Engineer: The target is a lipid/polyisoprenoid-binding YceI-like domain-containing protein from Halomonadaceae: MKKQGWAALMIAGLLPLSVHASSIEGTLEGETYEWFVLNGGQDSSAAYVETGEQMDITIMGFIDPDSRDAREALSMHLRIEDGELVDAQVIQLISSAATPPFYTSEGGSVDVSISHFEQQGRLLHIAGHIQGSMALQNSMDAVQDPDEEIMINVHFDVEAYRAEF

The starting design is an 82-residue minibinder: DEESEEIKLLFLKMPLIQYLLKKKPGRGDRVILEVIKRWAKKYGLLEEFIEFLEEIKEQAKKKKMKEKIEEVIEEFKEEAKQ

Predicted structure:
Amino acid sequence: MKKQGWAALMIAGLLPLSVHASSIEGTLEGETYEWFVLNGGQDSSAAYVETGEQMDITIMGFIDPDSRDAREALSMHLRIEDGELVDAQVIQLISSAATPPFYTSEGGSVDVSISHFEQQGRLLHIAGHIQGSMALQNSMDAVQDPDEEIMINVHFDVEAYRAEF
Amino acid sequence: DEESEEIKLLFLKMPLIQYLLKKKPGRGDRVILEVIKRWAKKYGLLEEFIEFLEEIKEQAKKKKMKEKIEEVIEEFKEEAKQ
Repeated sequence: MKKQGWAALMIAGLLPLSVHASSIEGTLEGETYEWFVLNGGQDSSAAYVETGEQMDITIMGFIDPDSRDAREALSMHLRIEDGELVDAQVIQLISSAATPPFYTSEGGSVDVSISHFEQQGRLLHIAGHIQGSMALQNSMDAVQDPDEEIMINVHFDVEAYRAEF
Repeated sequence: DEESEEIKLLFLKMPLIQYLLKKKPGRGDRVILEVIKRWAKKYGLLEEFIEFLEEIKEQAKKKKMKEKIEEVIEEFKEEAKQ
């Protein structure tokens, strides 16, 4: 299996622009999924903020980026303090609504690890891996149902932009 | 345009929902709530967030959750006055 060495020249060669596609891919309950992170200025679905020593990163991936349909979207929130990942939350939407029912990592069933972290200006390139289980959250105040867990095993590789306000 | 506004609203709602579900929010969670309010204001979504929060408050069953949501509603209302 050979890597295309001339593809690395996209930045320096005849190609007009280096393109980094932002996506999340892997499995839910053993089934293959790919989510696409929206890129494009104000419509980006990956952003971060920095407040003192705290950085918060929000990434949202969509099954069909052309329709902007949030059904089954994957949302993750990462907090880094003093260069270390200190919190991670993942939600797998069932419908297109931001309310339960949905699957959530709340309760500490997933491991999230960062394999790449590079900040250049306002751009953050972050890649990593999420593995574990997510429980069904039935309502805002319902106890999670342990019999309704799903297994997640995904890699993300995204560009996030610093939020301006 | 309407589709872009819906995506921004959804994007900001997810961290807010995660905040509300968190049993023991700390200083870092307070920081992100302040960010969400400022973002909602920048995009002209404060009233839509208030309506969203009123809806989930009405659907919540436990008094403690209703009170937590009401506190956040008041924070968004205060942000809208500035």

How does it sit?

Analyst: Helix 1 lays L10, F11 and M14 around target M60, and I17 and L21 against target F102 and M140. Helix 2 crosses the target's strands, with D29 paired to target R79 and I32 against target D56 and H77. Later segments meet the target loops bearing T99 and D141. These structures and all effects on binding are computed estimates, untested by experiment.

Engineer: D29E+K42N+F52Y would impair recognition of the target. True?

Analyst: Not true; predicted recognition stays steady. Binder E29 keeps the salt bridge to target R79. The shorter N42 loses a hydrogen bond to the target's E164 backbone, while Y52 gains one to its A98 backbone, possibly an even trade. The start remains the working design.

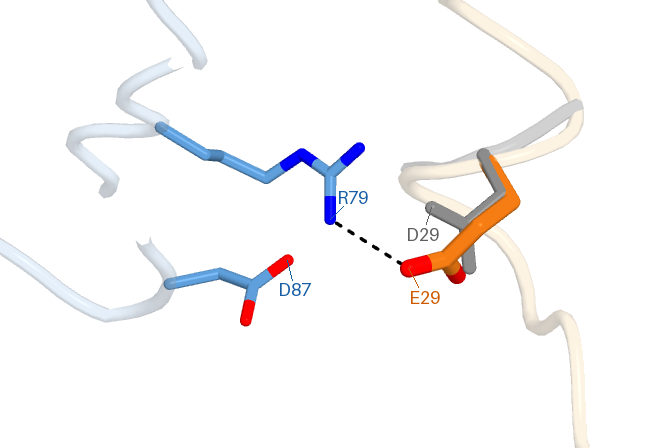
D29E beside target R79 and D87, with the old side chain gray, the new one orange and target residues blue. In every panel, a dashed line is a polar contact in that particular model; some don't hold up in repeat predictions, and the text doesn't count them.

Engineer: I32F+W39M: good idea or bad idea for binding?

Analyst: Good idea; predicted affinity rises. Binder F32 still rests on target D56 and H77 and now reaches V49. M39 keeps target F165 but gives up tryptophan's contacts with A47 and A163. The phenyl ring may cover the strands better, though neither mutation is tested alone. Both enter the working design.

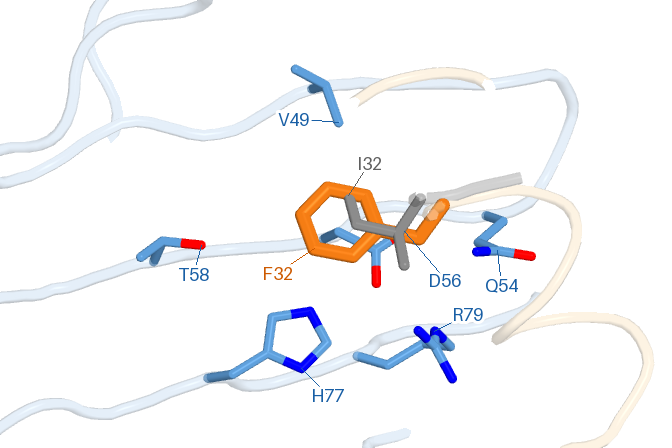
I32F among target V49, D56 and H77.

Engineer: I'm worried I17V+Q18M+L21A might wreck binding. Should I be?

Analyst: No, it seems to leave modelled binding alone. Binder M18 extends to target S75, M76 and V90, and V17 exchanges target M140 for A98. Little A21 loses leucine's packing on target F102, Q137 and M140. Gains and losses may cancel, and nothing is kept.

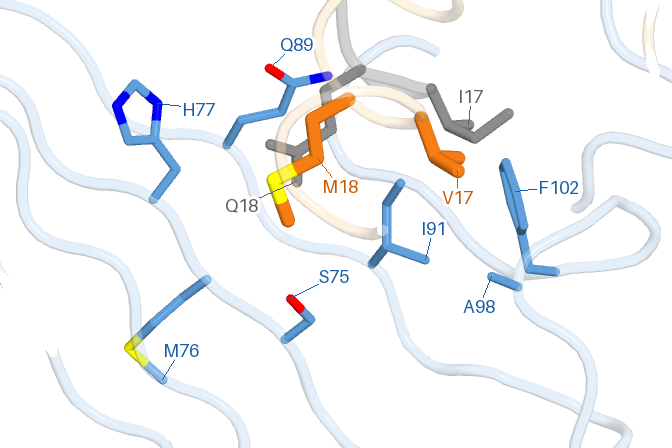
Q18M and I17V near target S75, M76, Q89, A98 and F102.

Engineer: What's V31K+F32Y likely to do to binding?

Analyst: Likely nothing, by the predictions. Binder Y32 preserves the ring's packing and adds a hydrogen bond to target T58, while K31 keeps target Q54 but leaves T51. A hydroxyl must shed water to form such a bond, which may limit its value. The working design stands.

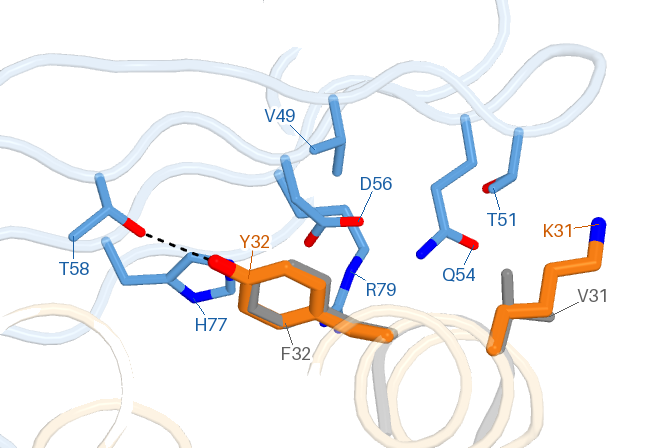
F32Y and V31K with target T51, Q54, T58 and H77.

Engineer: Does S4N+I56M leave binding intact?

Analyst: Yes, predicted binding is essentially untouched. Binder N4 drops serine's hydrogen bond to the target's Q42 backbone, and M56 meets target T99 and M140 just as isoleucine does. One hydrophobic side chain appears to stand in for another. Neither mutation is adopted.

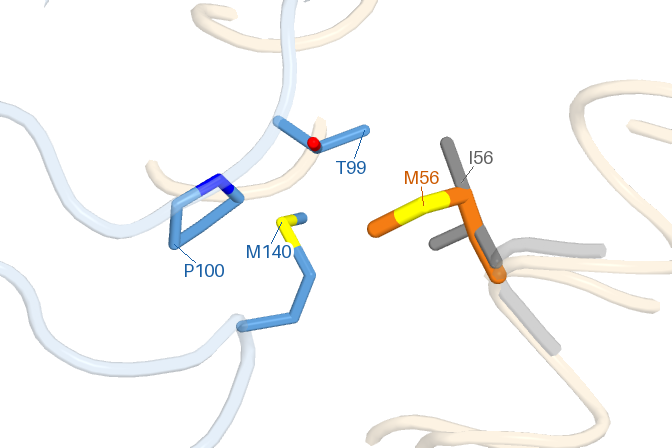
I56M beside target T99, P100 and M140.

Engineer: M14I+A60K would impair recognition. True?

Analyst: Not true; computed recognition holds level. Binder I14 retains most of methionine's patch, including target M60 and L93, but loses I91. In the loop after helix 3, K60 reaches target M140 and D141, where alanine only grazes D141. This mutant is set aside.

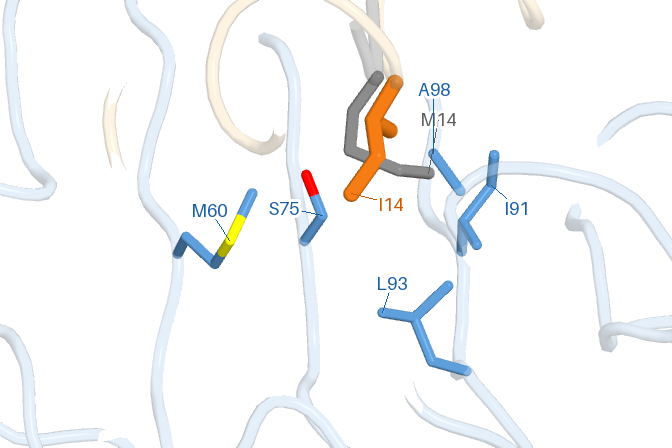
M14I among target M60, S75, I91, L93 and A98.

Engineer: Is I7V+R38K+A60L a good or bad idea for binding?

Analyst: Neither, really. Predicted binding holds steady. The smaller binder V7 loses target L38 and F62 but still leans on R68. K38 takes over arginine's place against target F165, and L60 meets target D141. The working design stays.

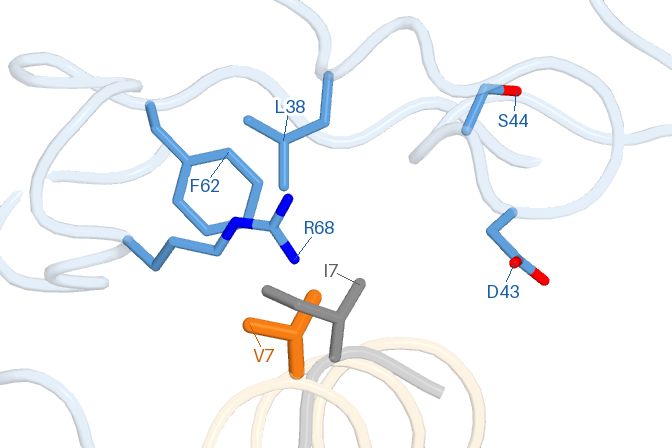
I7V near target L38, F62 and R68.

Engineer: Should I worry that M14R+L21M+R27P might wreck binding?

Analyst: Yes, binding is predicted to worsen greatly. Binder R14 hydrogen-bonds to target S75 but loses L93 and A98, and placing a charge in that largely hydrophobic patch is probably costly. M21 retains leucine's partners. P27 has no lasting target contact, though proline could disturb helix 2, so the blame isn't settled. The mutant is dropped.

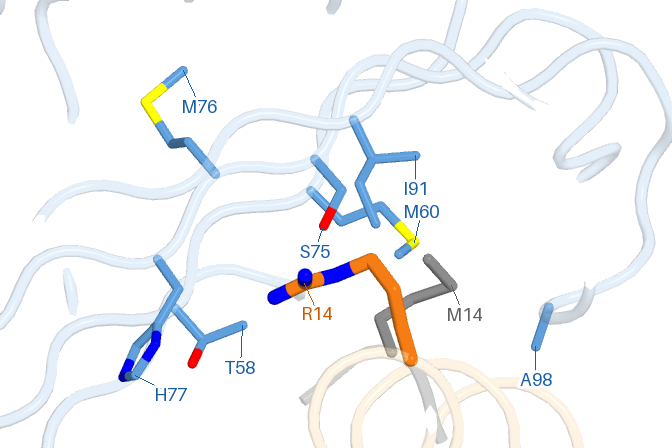
M14R among target M60, S75, I91 and A98.

Engineer: What is S4G+K13Y+L21T likely to do?

Analyst: Likely nothing to modelled binding. Binder G4 loses the bond to the target's Q42 backbone, Y13 leaves target A98, and T21 loses target F102 while holding Q137 and M140. Those lost contacts look dispensable here, perhaps helped by binder I17 reaching target T99. Nothing carries forward.

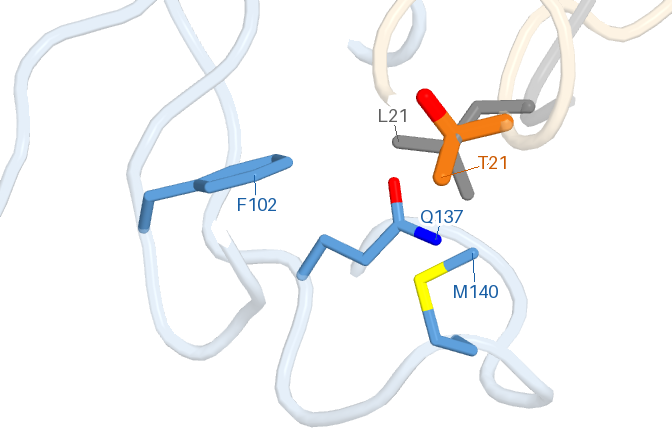
L21T beside target F102, Q137 and M140.

Engineer: Does G28A+D29N+R38Q leave binding intact?

Analyst: No, it impairs predicted binding. Neutral binder N29 cannot keep aspartate's salt bridge to target R79. A28 presses against that same arginine and loses glycine's backbone hydrogen bond to it. Since Q38 still lies on target F165, the weakened hold on R79 is the likelier cause. The working design keeps G28, D29 and R38.

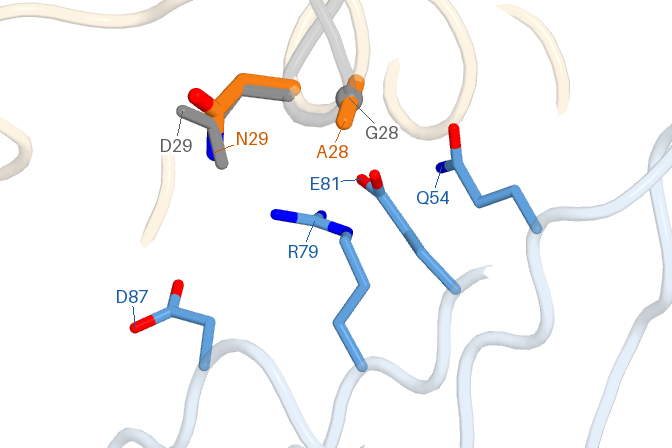
G28A and D29N near target Q54, R79 and D87.

Engineer: I17Y+I56A+A60I would impair recognition of the target. True?

Analyst: Not true; recognition is expected to stay about the same. Binder Y17 spreads onto target T99 and P100, while A56 no longer reaches target T99 or M140. I60 settles on target M140 and D141. Coverage of these loops seems merely redistributed, and the mutant isn't retained.

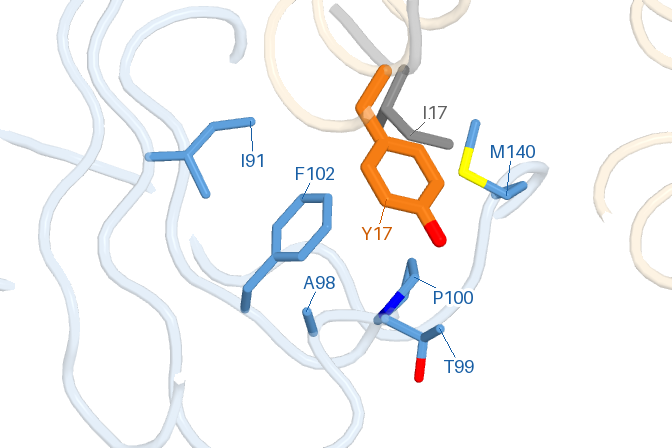
I17Y with target T99, P100, F102 and M140.

Engineer: E3D+Q18A: good idea or bad?

Analyst: Neither; computed binding holds steady. Binder D3 touches target R68 without glutamate's salt bridge. A18 loses target I91, but its backbone hydrogen-bonds to target Q89. This suggests that neither original side chain contributes much. The working design is unchanged.

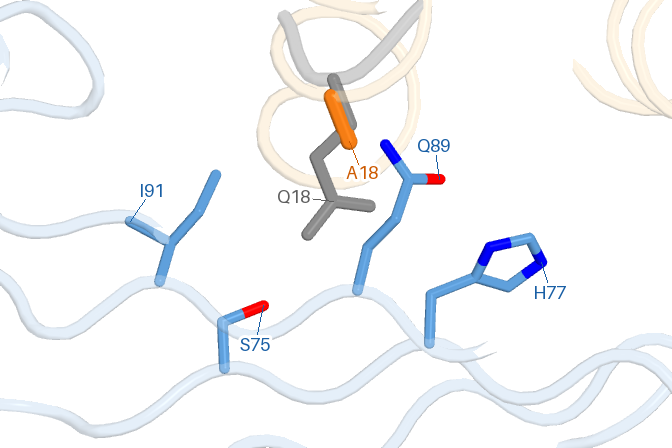
Q18A near target S75, H77, Q89 and I91.

Engineer: I'm worried about binding with L21P+F32Q+A60R. Should I be?

Analyst: Yes, predicted binding falls sharply. Binder P21 abandons target F102, Q137 and M140, and neighboring K22 loses its salt bridge to target D87. Alanine and threonine are tolerated at position 21, so proline may be distorting the end of helix 1. Q32 hydrogen-bonds to target H77 and R79 but forfeits packing on V49 and D56. R60 gains a salt bridge to target D141. Any of these mutations could contribute, and all are discarded.

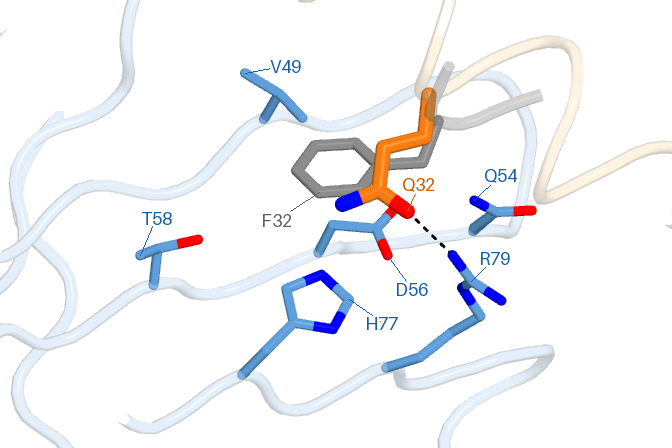
F32Q among target V49, D56, H77 and R79.

Engineer: What's F11Q+R38Q+A60Y likely to do to binding?

Analyst: Likely nothing, as modelled. Binder Q11 loses the ring's contacts with target A46, A47 and T58, but hydrogen-bonds to the target's S44 backbone. Q38 stays on target F165, and Y60 covers target M140 and D141. The contacts don't clearly explain why losing the ring is tolerated. The working design stands.

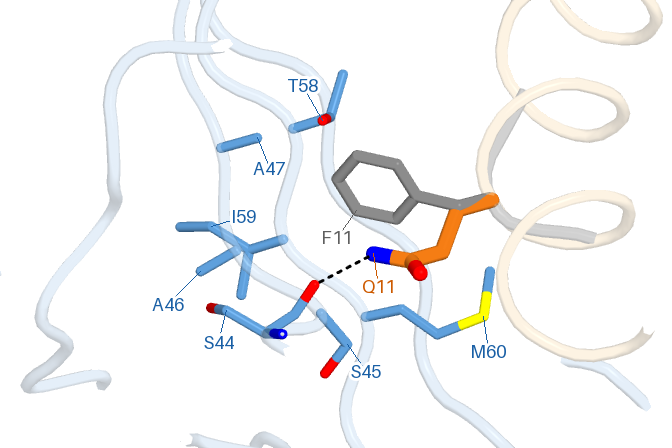
F11Q beside target S44, S45, A46, A47 and T58.

Engineer: Does K8L+R27Y leave binding intact?

Analyst: Yes, essentially untouched in the prediction. Binder K8 and R27 only brush target Q42 and Q54, respectively, and neither replacement finds a stable partner. Added hydrophobicity probably has little to act on at these edges. Neither is kept.

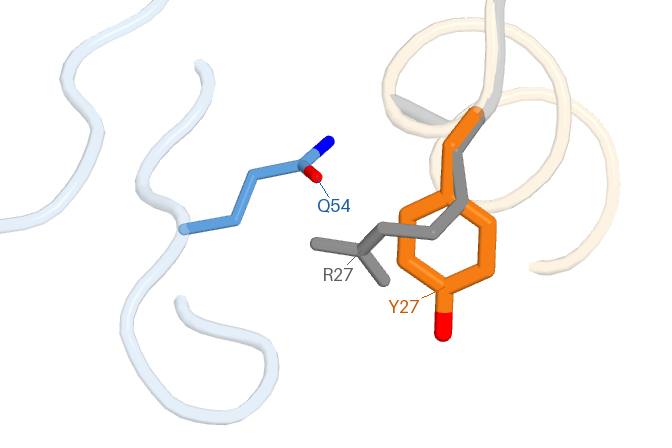
R27Y near target Q54.

Engineer: Q18H+K24E+Q59M would impair recognition. True?

Analyst: Not true; recognition is predicted to improve. Binder H18 keeps glutamine's packing on target Q89 and I91, extends to S75, M76 and H77, and hydrogen-bonds to S75 and Q89. A flat ring with polar nitrogens plausibly suits this mixed surface. Where binder Q59 only grazes target D141, M59 lies against target T99 and P100 and forms a backbone-to-backbone hydrogen bond with M140. E24 has no lasting target contact. Credit can't be divided, and all three join the working design.

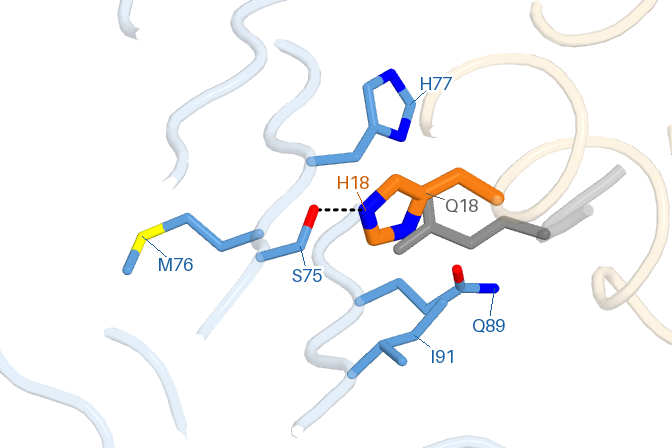
Q18H among target S75, M76, H77, Q89 and I91.

Engineer: K8Q+A60R: good idea or bad idea for binding?

Analyst: Bad idea; predicted binding drops. In the current working design, K8 hydrogen-bonds to the target's Q42 backbone, and Q8 loses that bond. Binder H18 and K23 also lose hydrogen bonding to target Q89 and E106, respectively. These losses may outweigh R60's new salt bridge to target D141. The mutant is dropped.

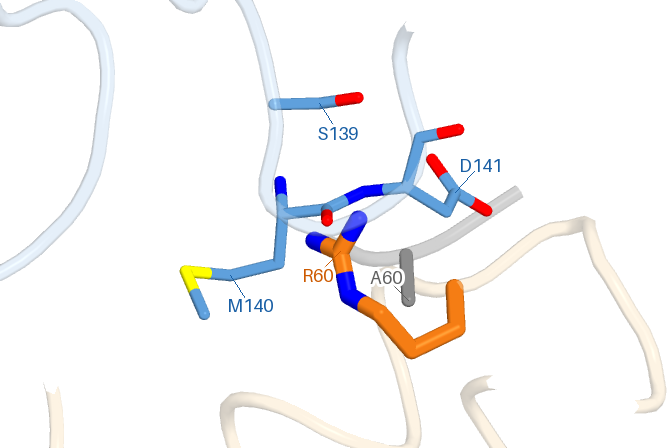
A60R beside target S139, M140 and D141.

Engineer: I'm worried I7T+K61N might wreck binding. Should I be?

Analyst: Yes, binding is expected to worsen. Binder T7 loses target F62 and scarcely reaches R68, while N61 preserves the backbone bond to target D141. Valine at position 7 is tolerated in an earlier mutant despite also losing F62, so threonine's polarity or its poorer contact with R68 may matter more. Neither mutation is kept.

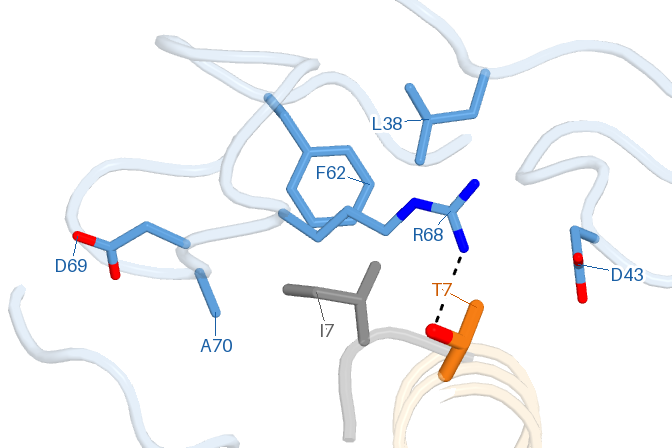
I7T near target L38, F62 and R68.

Engineer: Which design comes out best overall?

Analyst: The one carrying Q18H+K24E+I32F+W39M+Q59M. Its predicted binding is far better than the start's, with a confidently modelled interface: DEESEEIKLLFLKMPLIHYLLKKEPGRGDRVFLEVIKRMAKKYGLLEEFIEFLEEIKEMAKKKKMKEKIEEVIEEFKEEAKQ

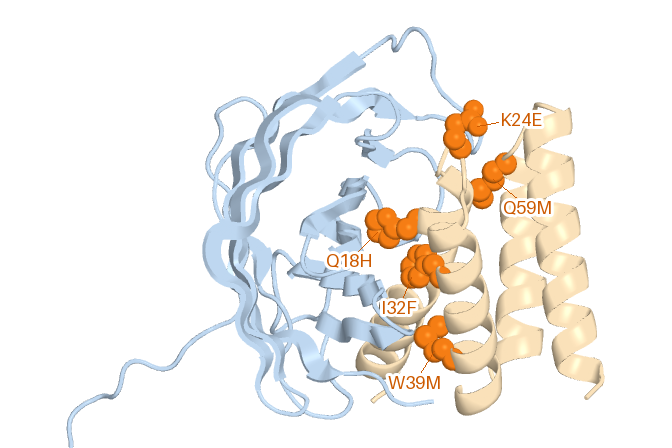
The final complex, with the target pale blue, the binder pale orange and side chains that differ from the start as orange spheres.

Engineer: So what does this target want from a binder?

Analyst: The predictions favor a hydrophobic face on helix 1, with nonpolar side chains at position 7 against target R68 and at 14 against target M60 and L93. They favor histidine at 18 near target S75 and Q89, an aromatic ring at 32 over target D56 and H77, and methionine at 59 by target T99 and P100, although each arrives with other mutations. Glycine at 28 and an acidic residue at 29 appear to suit target R79.

They disfavor mutants that put a charge at 14, proline in the contacting helices, polar replacements for the packing at 7 or 32, or a neutral residue at 29. Binder K8 also seems worth keeping. Enlarging position 60 brings no predicted gain in any combination tried, even with a salt bridge to target D141.